# Shaping a minibinder for a C_GCAxxG_C_C family protein

The target is a C_GCAxxG_C_C family protein from unclassified Chloroflexota.

Target sequence: MWEAYGLKNRDFLWAGTTFRGGIAGQQQAPCGAVSASALALGFRHRRSTADKEKAEKARSAAYEDAAELVKSFEEKFGAITCIGLLGVDFRDEEAMKQAKESKILEKKCHAQVQFAIEKLYEIEKRRA

Starting binder sequence: RYEEVLRRFRSEEDLRTLLRRLARRFPGDEDAARIVLYMFLDHLLSVQGETDPDEVEELVDEIL

In silico complex, binder last:
Amino acid sequence: MWEAYGLKNRDFLWAGTTFRGGIAGQQQAPCGAVSASALALGFRHRRSTADKEKAEKARSAAYEDAAELVKSFEEKFGAITCIGLLGVDFRDEEAMKQAKESKILEKKCHAQVQFAIEKLYEIEKRRA
Amino acid sequence: RYEEVLRRFRSEEDLRTLLRRLARRFPGDEDAARIVLYMFLDHLLSVQGETDPDEVEELVDEIL
């Protein structure tokens, strides 16, 4: 989101909250770690739109970095969607019960977030 | 159920440290840092139980 429109911190939180669970728990969209990383890369490259050519170059750089993150994430975990990564349909009550008891979802989410953040650092280091 | 999730997250020092370092990559831009942290935390906590946006925001404040 552009800073020029005066959005408040809390407005941004509401813009982000619906990405949870592959968009609202539907699991058919990217993992929240991927979505959060893409947002972080948008902020990393953001700039004033007063110079449209520079803004477009910044957007292209953000797209390059996000594509690299998505590609690396898929290579690491075999998927980028919530359902593909977790292998458990939230609507399958018995499978969810077993997954919660084994804590496998927590372990997978931890690894996914850690990898995404470490990849963000790797990408930034290459651009510095 | 939410209290148990919070307790487990607060005990994972390496992840909290990683998130704090990520937030510091946005110097002078606290709004960006807060939103990025919010989305990572919301993701981490949502698979463990229901989360309240205000409670996730409280965790963001703890990390910052």

All structures and binding outcomes here are computed predictions, not measurements.

## Around target Gly32 and Ala36

What is the predicted effect of I35V with H43N on binding? Neutral, so the starting design remains the incumbent, the best so far and the basis of the next mutant. On binder helix 3, Val35 keeps target Phe12 and Leu39 but loses Phe43. Asn43 trades histidine's contacts with target Cys31, Ala33 and Cys109 for a hydrogen bond to the Gly32 backbone.

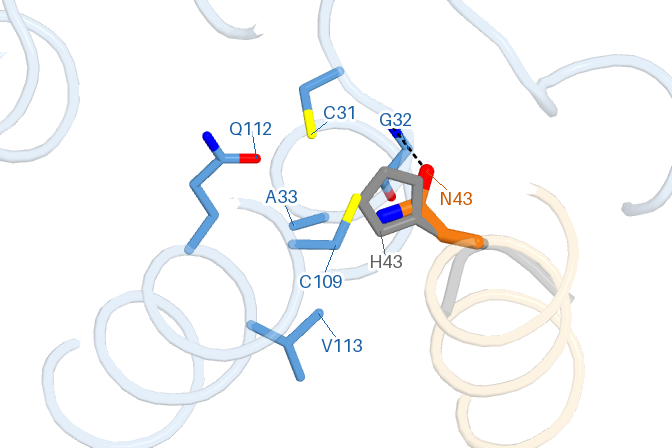
H43N near target Cys31, Gly32 and Cys109, with the old side chain gray, the new one orange and target residues blue. Each close-up shows one of several predicted models, with close polar atoms joined by dashes; the text counts only contacts that most of the models share.

Weaker or stronger in prediction: the binder with L18T and F40Y? Neither, and the incumbent stays. Thr18, on binder helix 2, hydrogen-bonds to target Gln114 but leaves Tyr121. Tyr40, on helix 3, preserves phenylalanine's packing against target Ala33, Ala36, Val113 and Ile117 and adds a hydrogen bond to Ser37, without net benefit.

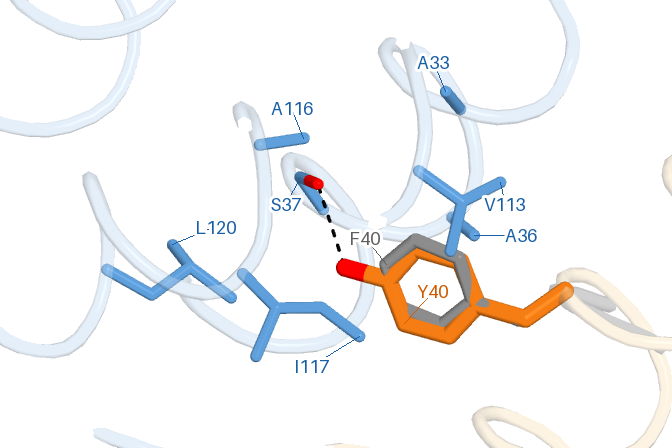
F40Y among target Ala33, Ala36, Ser37, Val113 and Ile117.

Is the R21S and F26L mutant expected to keep, gain or lose binding? Likely to keep it; neither mutation is adopted. Binder Ser21 hydrogen-bonds to target Tyr121, which arginine only grazes. In the following binder loop, Leu26 holds target Ala40 but loses the aromatic contact with Phe43.

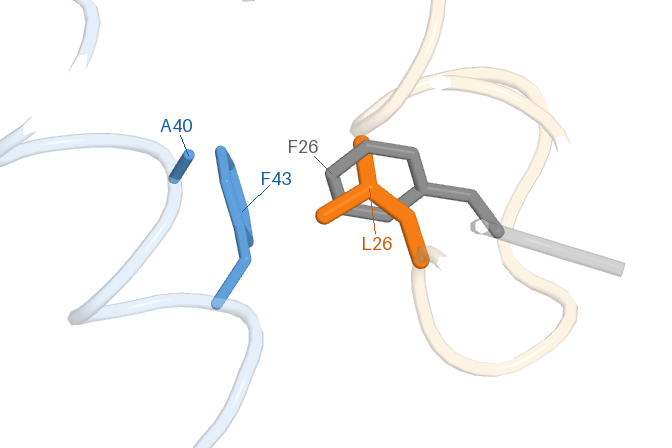
F26L beside target Ala40 and Phe43.

In short, what is the expected effect of H43E? It is expected to enhance binding, and this mutant becomes the incumbent. Binder Glu43 gives up target Ala33 and Cys109, stays against Cys31 and Gly32, and hydrogen-bonds to the backbones of Gly21 and Gly32. Those backbone NH groups probably suit a carboxylate better than histidine or the neutral asparagine tried earlier.

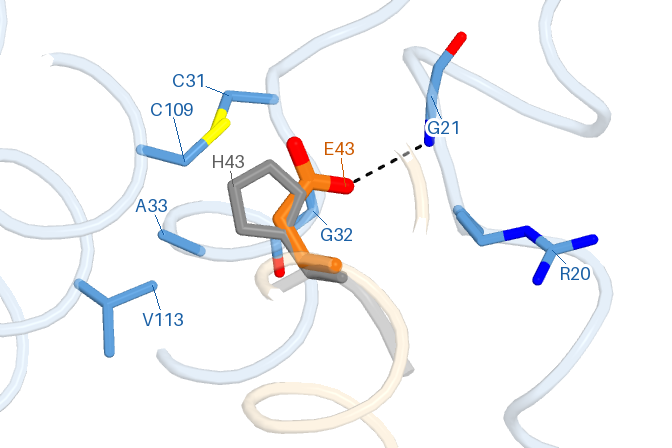
H43E with target Arg20, Gly21, Cys31 and Gly32.

Are Y2E and F40I predicted to improve binding, or are they a liability? Neither; the pair is neutral and is set aside. Binder position 2 has no lasting target contact either way. Ile40 retains target Ala36 and Val113 but loses Ala33, Ala116, Ile117 and Leu120. The contacts do not explain why this is tolerated.

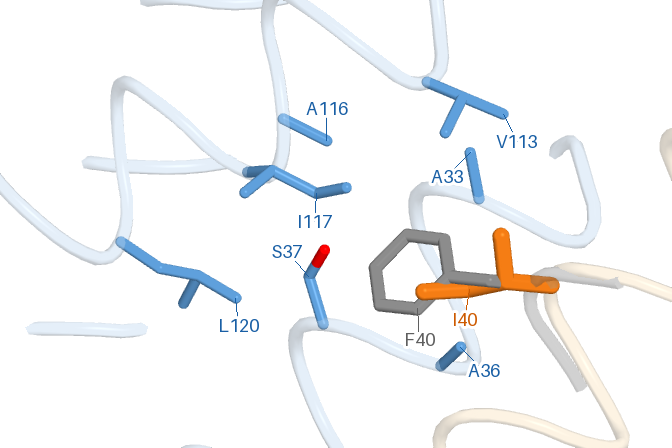
F40I among target Ala36, Val113, Ala116, Ile117 and Leu120.

Is the I35W and L44S mutant predicted to bind more tightly or more loosely than the incumbent? More loosely, so it is dropped. It cannot be placed reliably on the target. In the incumbent, Ile35 nestles among target Phe12, Ala15, Gly16, Leu39 and Phe43, while Leu44 meets target Cys109 and Val113. Tryptophan may be too bulky, or serine too polar.

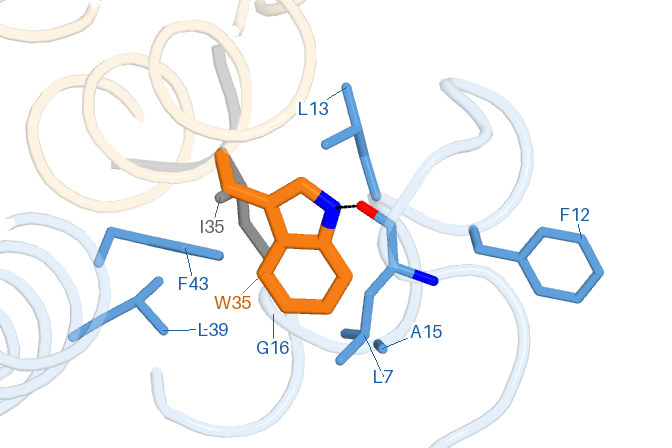
I35W with target Phe12, Gly16, Leu39 and Phe43.

What is the modelled effect of L44A with E50I on binding? Positive, and both carry forward. Binder Ala44 keeps target Val113 and releases Cys109, while binder Glu43 now reaches Val113 too. Loop position 50 has no persistent target contact before or after. A smaller residue 44 may let helix 3 settle, but neither mutation is tested alone.

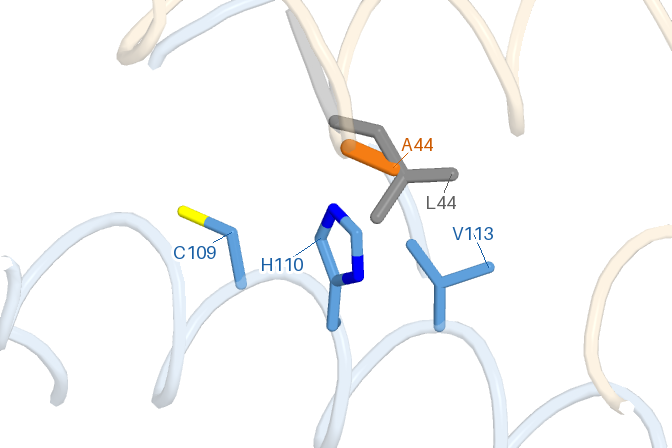
L44A beside target Cys109, His110 and Val113.

## Helices 2 and 3 and their connecting loop

With L18A, is predicted binding weaker or stronger? Neither, so the incumbent keeps leucine. Binder Leu18 lies against target Gln114, Glu118 and Tyr121, whereas alanine touches Ile117. Binder Leu22 loses its backbone hydrogen bond to target Tyr121, perhaps offset by new packing from binder Arg8, Glu12 and Leu15.

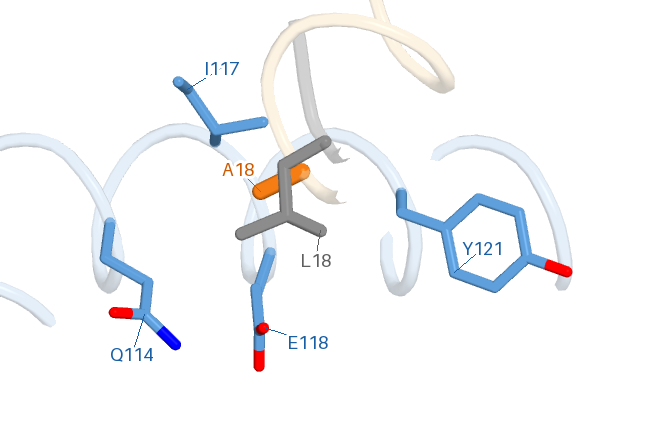
L18A with target Gln114, Ile117, Glu118 and Tyr121.

Should the L19R and D29Y mutant be expected to keep, gain or lose binding? Likely to lose a great deal, and it is discarded. No dependable bound arrangement emerges. Binder Leu19 normally rests on target Ile117, and binder Asp29 forms a salt bridge with target Arg46. Burying a charge, removing that bridge, or both could be responsible.

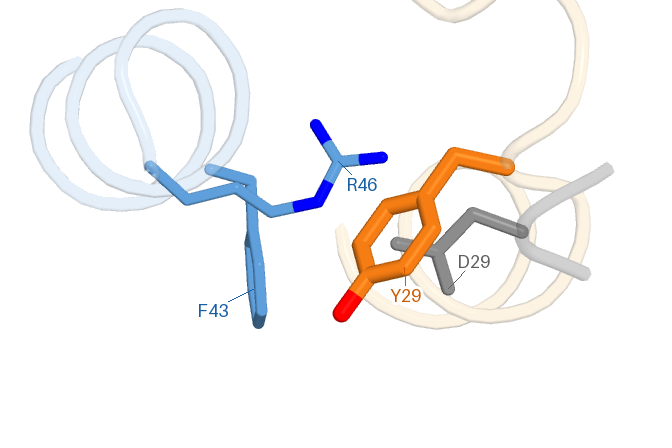
D29Y near target Phe43 and Arg46.

Briefly, what should L22A with E43M do? The pair is expected to diminish binding sharply and is rejected. The mutant's position on the target is uncertain. Alanine shortens binder Leu22, which contacts target Ile117, and methionine cannot reproduce Glu43's carboxylate bonds to the target's Gly21 and Gly32 backbones. Either loss might matter.

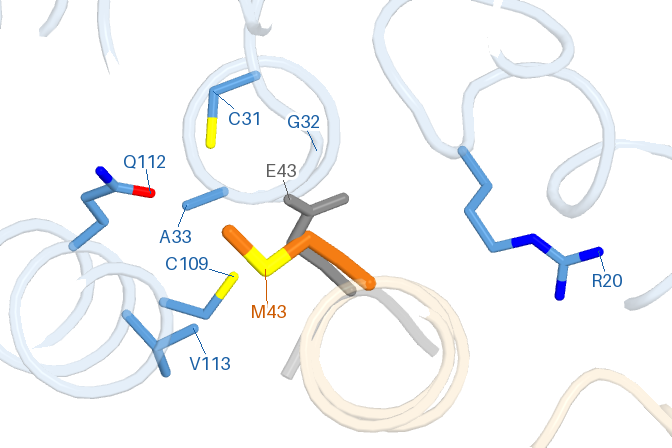
E43M with target Arg20, Cys31, Gly32 and Val113.

Do R25M and I35V improve predicted binding, or are they a liability? They improve it, giving a new incumbent. On binder helix 2, Met25 exchanges arginine's contact with target Tyr121 for Arg44, Leu120 and Glu124. Binder Val35 loses target Ala15 and Gly16 but keeps its larger hydrophobic neighbors. Methionine's flexible, nonpolar chain may suit Leu120, though its contribution is not isolated.

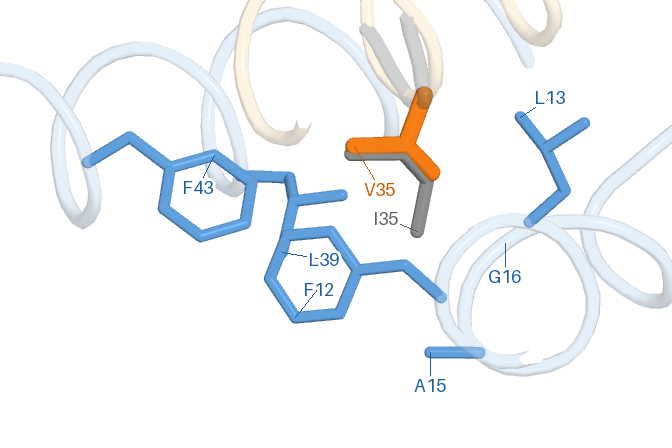
I35V among target Phe12, Leu13, Leu39 and Phe43.

Does the modelled L22F and S46G mutant bind more tightly or more loosely than the incumbent? More loosely, and it is not kept. Binder Phe22 adds target Ala40 to Ile117 and Leu120, but binder Met25, Met39 and Phe40 lose some packing. Gly46 nearly abandons serine's contact with target Arg20. The ring may crowd its neighbors, or glycine may loosen helix 3.

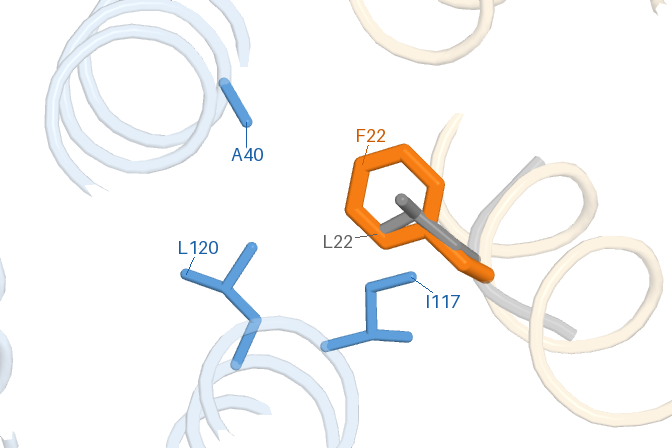
L22F beside target Ala40, Ile117 and Leu120.

## The target's His110 helix and the polar edges

What is the computed effect of E12N with G28D on binding? Positive, and both join the incumbent. In the binder's loops, Asn12 preserves glutamate's hydrogen bond to target His110 and adds one to Gln114, while position 28 still lacks a stable contact. Binder Arg8 and Leu15 also gain packing. A closer fit here is plausible, but credit belongs to the pair.

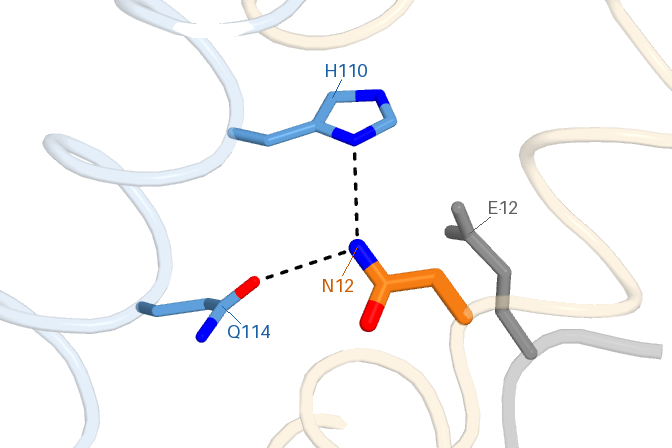
E12N with target His110 and Gln114.

Weaker or stronger, as modelled: the binder with M25T and R34N? Much weaker, so the incumbent stands. Binder Thr25 hydrogen-bonds to target Arg44 and retains Glu124 but loses Leu120. On helix 3, Asn34 forfeits arginine's contact with target Asn9 and only brushes Leu13. Shorter side chains may sacrifice more packing than the hydrogen bond repays.

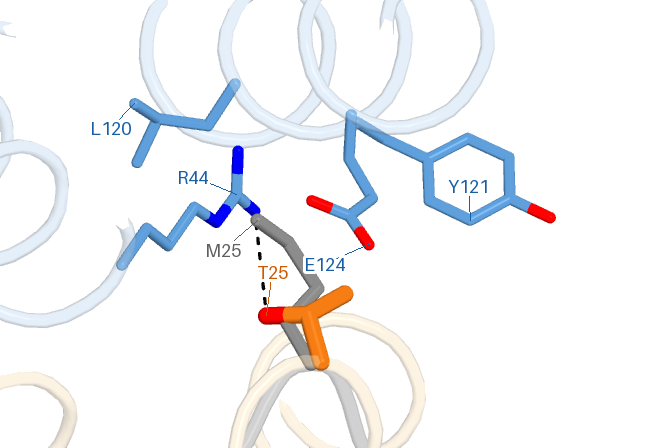
M25T near target Arg44, Leu120 and Glu124.

Is the L19H and D42E mutant likely to keep, gain or lose binding? It is predicted to lose heavily and goes no further. Binder His19 still touches target Ile117, and Glu42 keeps the salt bridge to target Arg20 while hydrogen-bonding to Thr17. Binder Arg8 and Asn12 lose contacts, however. Together with L19R, this suggests that position 19 prefers a nonpolar residue, though both tests include another mutation.

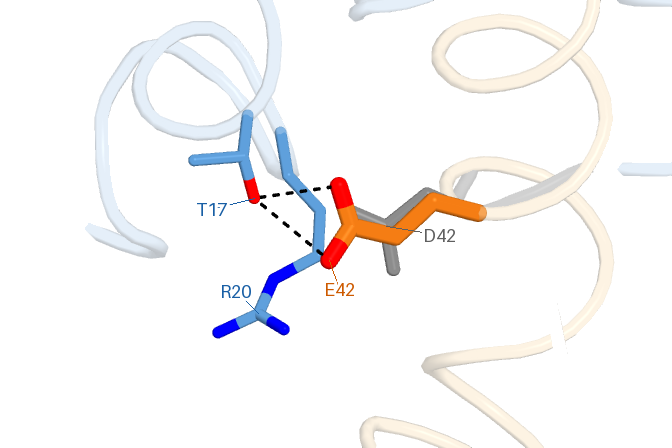
D42E beside target Thr17 and Arg20.

In brief, what is the expected effect of L18A on this incumbent? It is expected to enhance binding, and it is adopted. Binder Ala18 keeps target Ile117 and sheds Gln114 and Glu118. The contacts do not explain the gain. Because the same mutation is neutral earlier, its value apparently depends on the changes adopted in between.

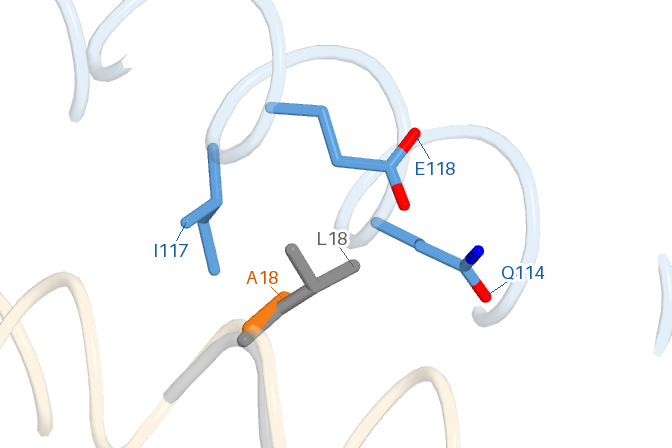
L18A with target Gln114, Ile117 and Glu118.

Is L15Q predicted to improve binding, or is it a liability? It is a severe predicted liability, so leucine stays. On binder helix 2, Leu15 fits against target His110, Val113 and Gln114. Glutamine hydrogen-bonds to the His110 backbone and to Gln114 but loses Val113, and binder Arg8 loses packing. Polar bonds seem a poor substitute for hydrophobic contact here.

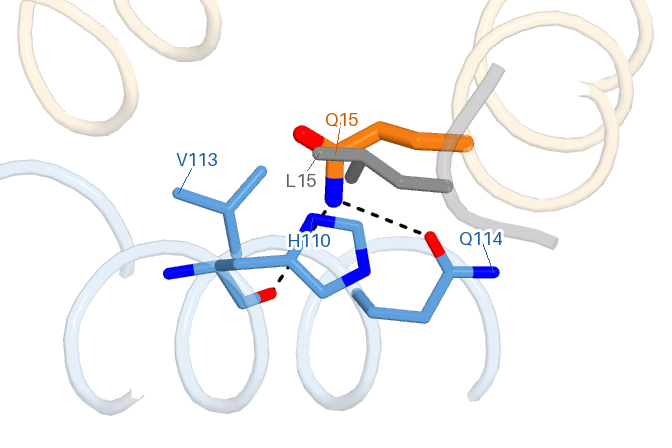
L15Q among target His110, Val113 and Gln114.

Is the D14S and F40L mutant expected to bind more tightly or more loosely than the incumbent? Neither; it is predicted to bind about as well and is not retained. Binder Ser14 hydrogen-bonds to target Gln114, which aspartate scarcely reaches. Leu40 keeps target Ala33, Ala36, Val113 and Ile117 but loses Ser37, Ala116 and Leu120, again suggesting that an aromatic ring is optional.

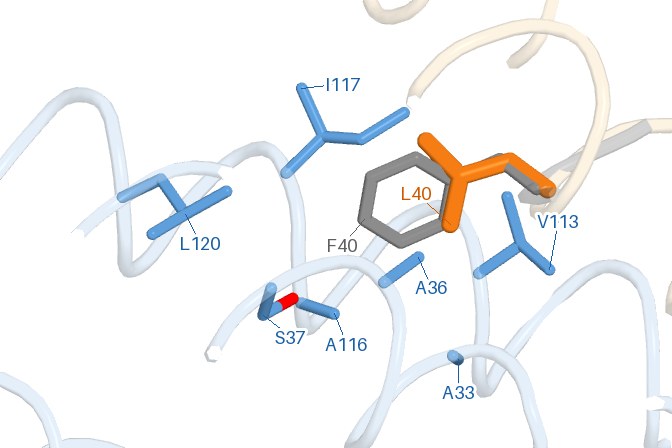
F40L among target Ala33, Ala36, Val113 and Ile117.

## The whole interface

The best design carries E12N, L18A, R25M, G28D, I35V, H43E, L44A and E50I. It is predicted to bind far better than the start, with a confidently modelled interface.

Final binder sequence: RYEEVLRRFRSNEDLRTALRRLARMFPDDEDAARVVLYMFLDEALSVQGITDPDEVEELVDEIL

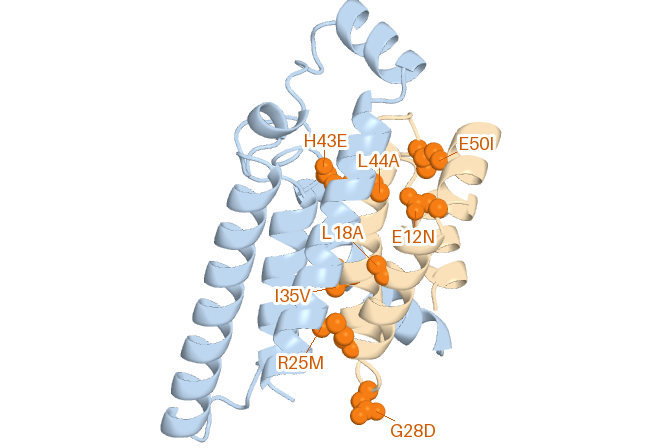
The final complex, with the target pale blue, the binder pale orange and side chains that differ from the start as orange spheres.

What does this target want from a binder? The predictions favor a hydrophobic face on two helices. On binder helix 2, Leu15, Leu19, Leu22 and Met25 cover target Val113, Ile117 and Leu120. On helix 3, Val35 and Met39 meet the patch around target Phe12, Phe19 and Leu39, while position 40 tolerates aromatic or branched hydrophobic residues. Alanine is favored at binder position 18 in the later background, and at 44 alongside E50I.

The clearest polar preference is binder Glu43, accepting hydrogen bonds from the target's Gly21 and Gly32 backbones. The favored design also links binder Asn12 to target His110 and keeps salt bridges from binder Arg8, Asp29, Asp42 and Glu57 to target Glu106, Arg46, Arg20 and Arg10, respectively.

The predictions argue against polar glutamine at binder position 15. Less certainly, because the mutations come in pairs, they disfavor polar residues at 19, tryptophan at 35, alanine or phenylalanine at 22, threonine at 25 and methionine at 43. They give little reason to trade hydrophobic packing merely for another hydrogen bond.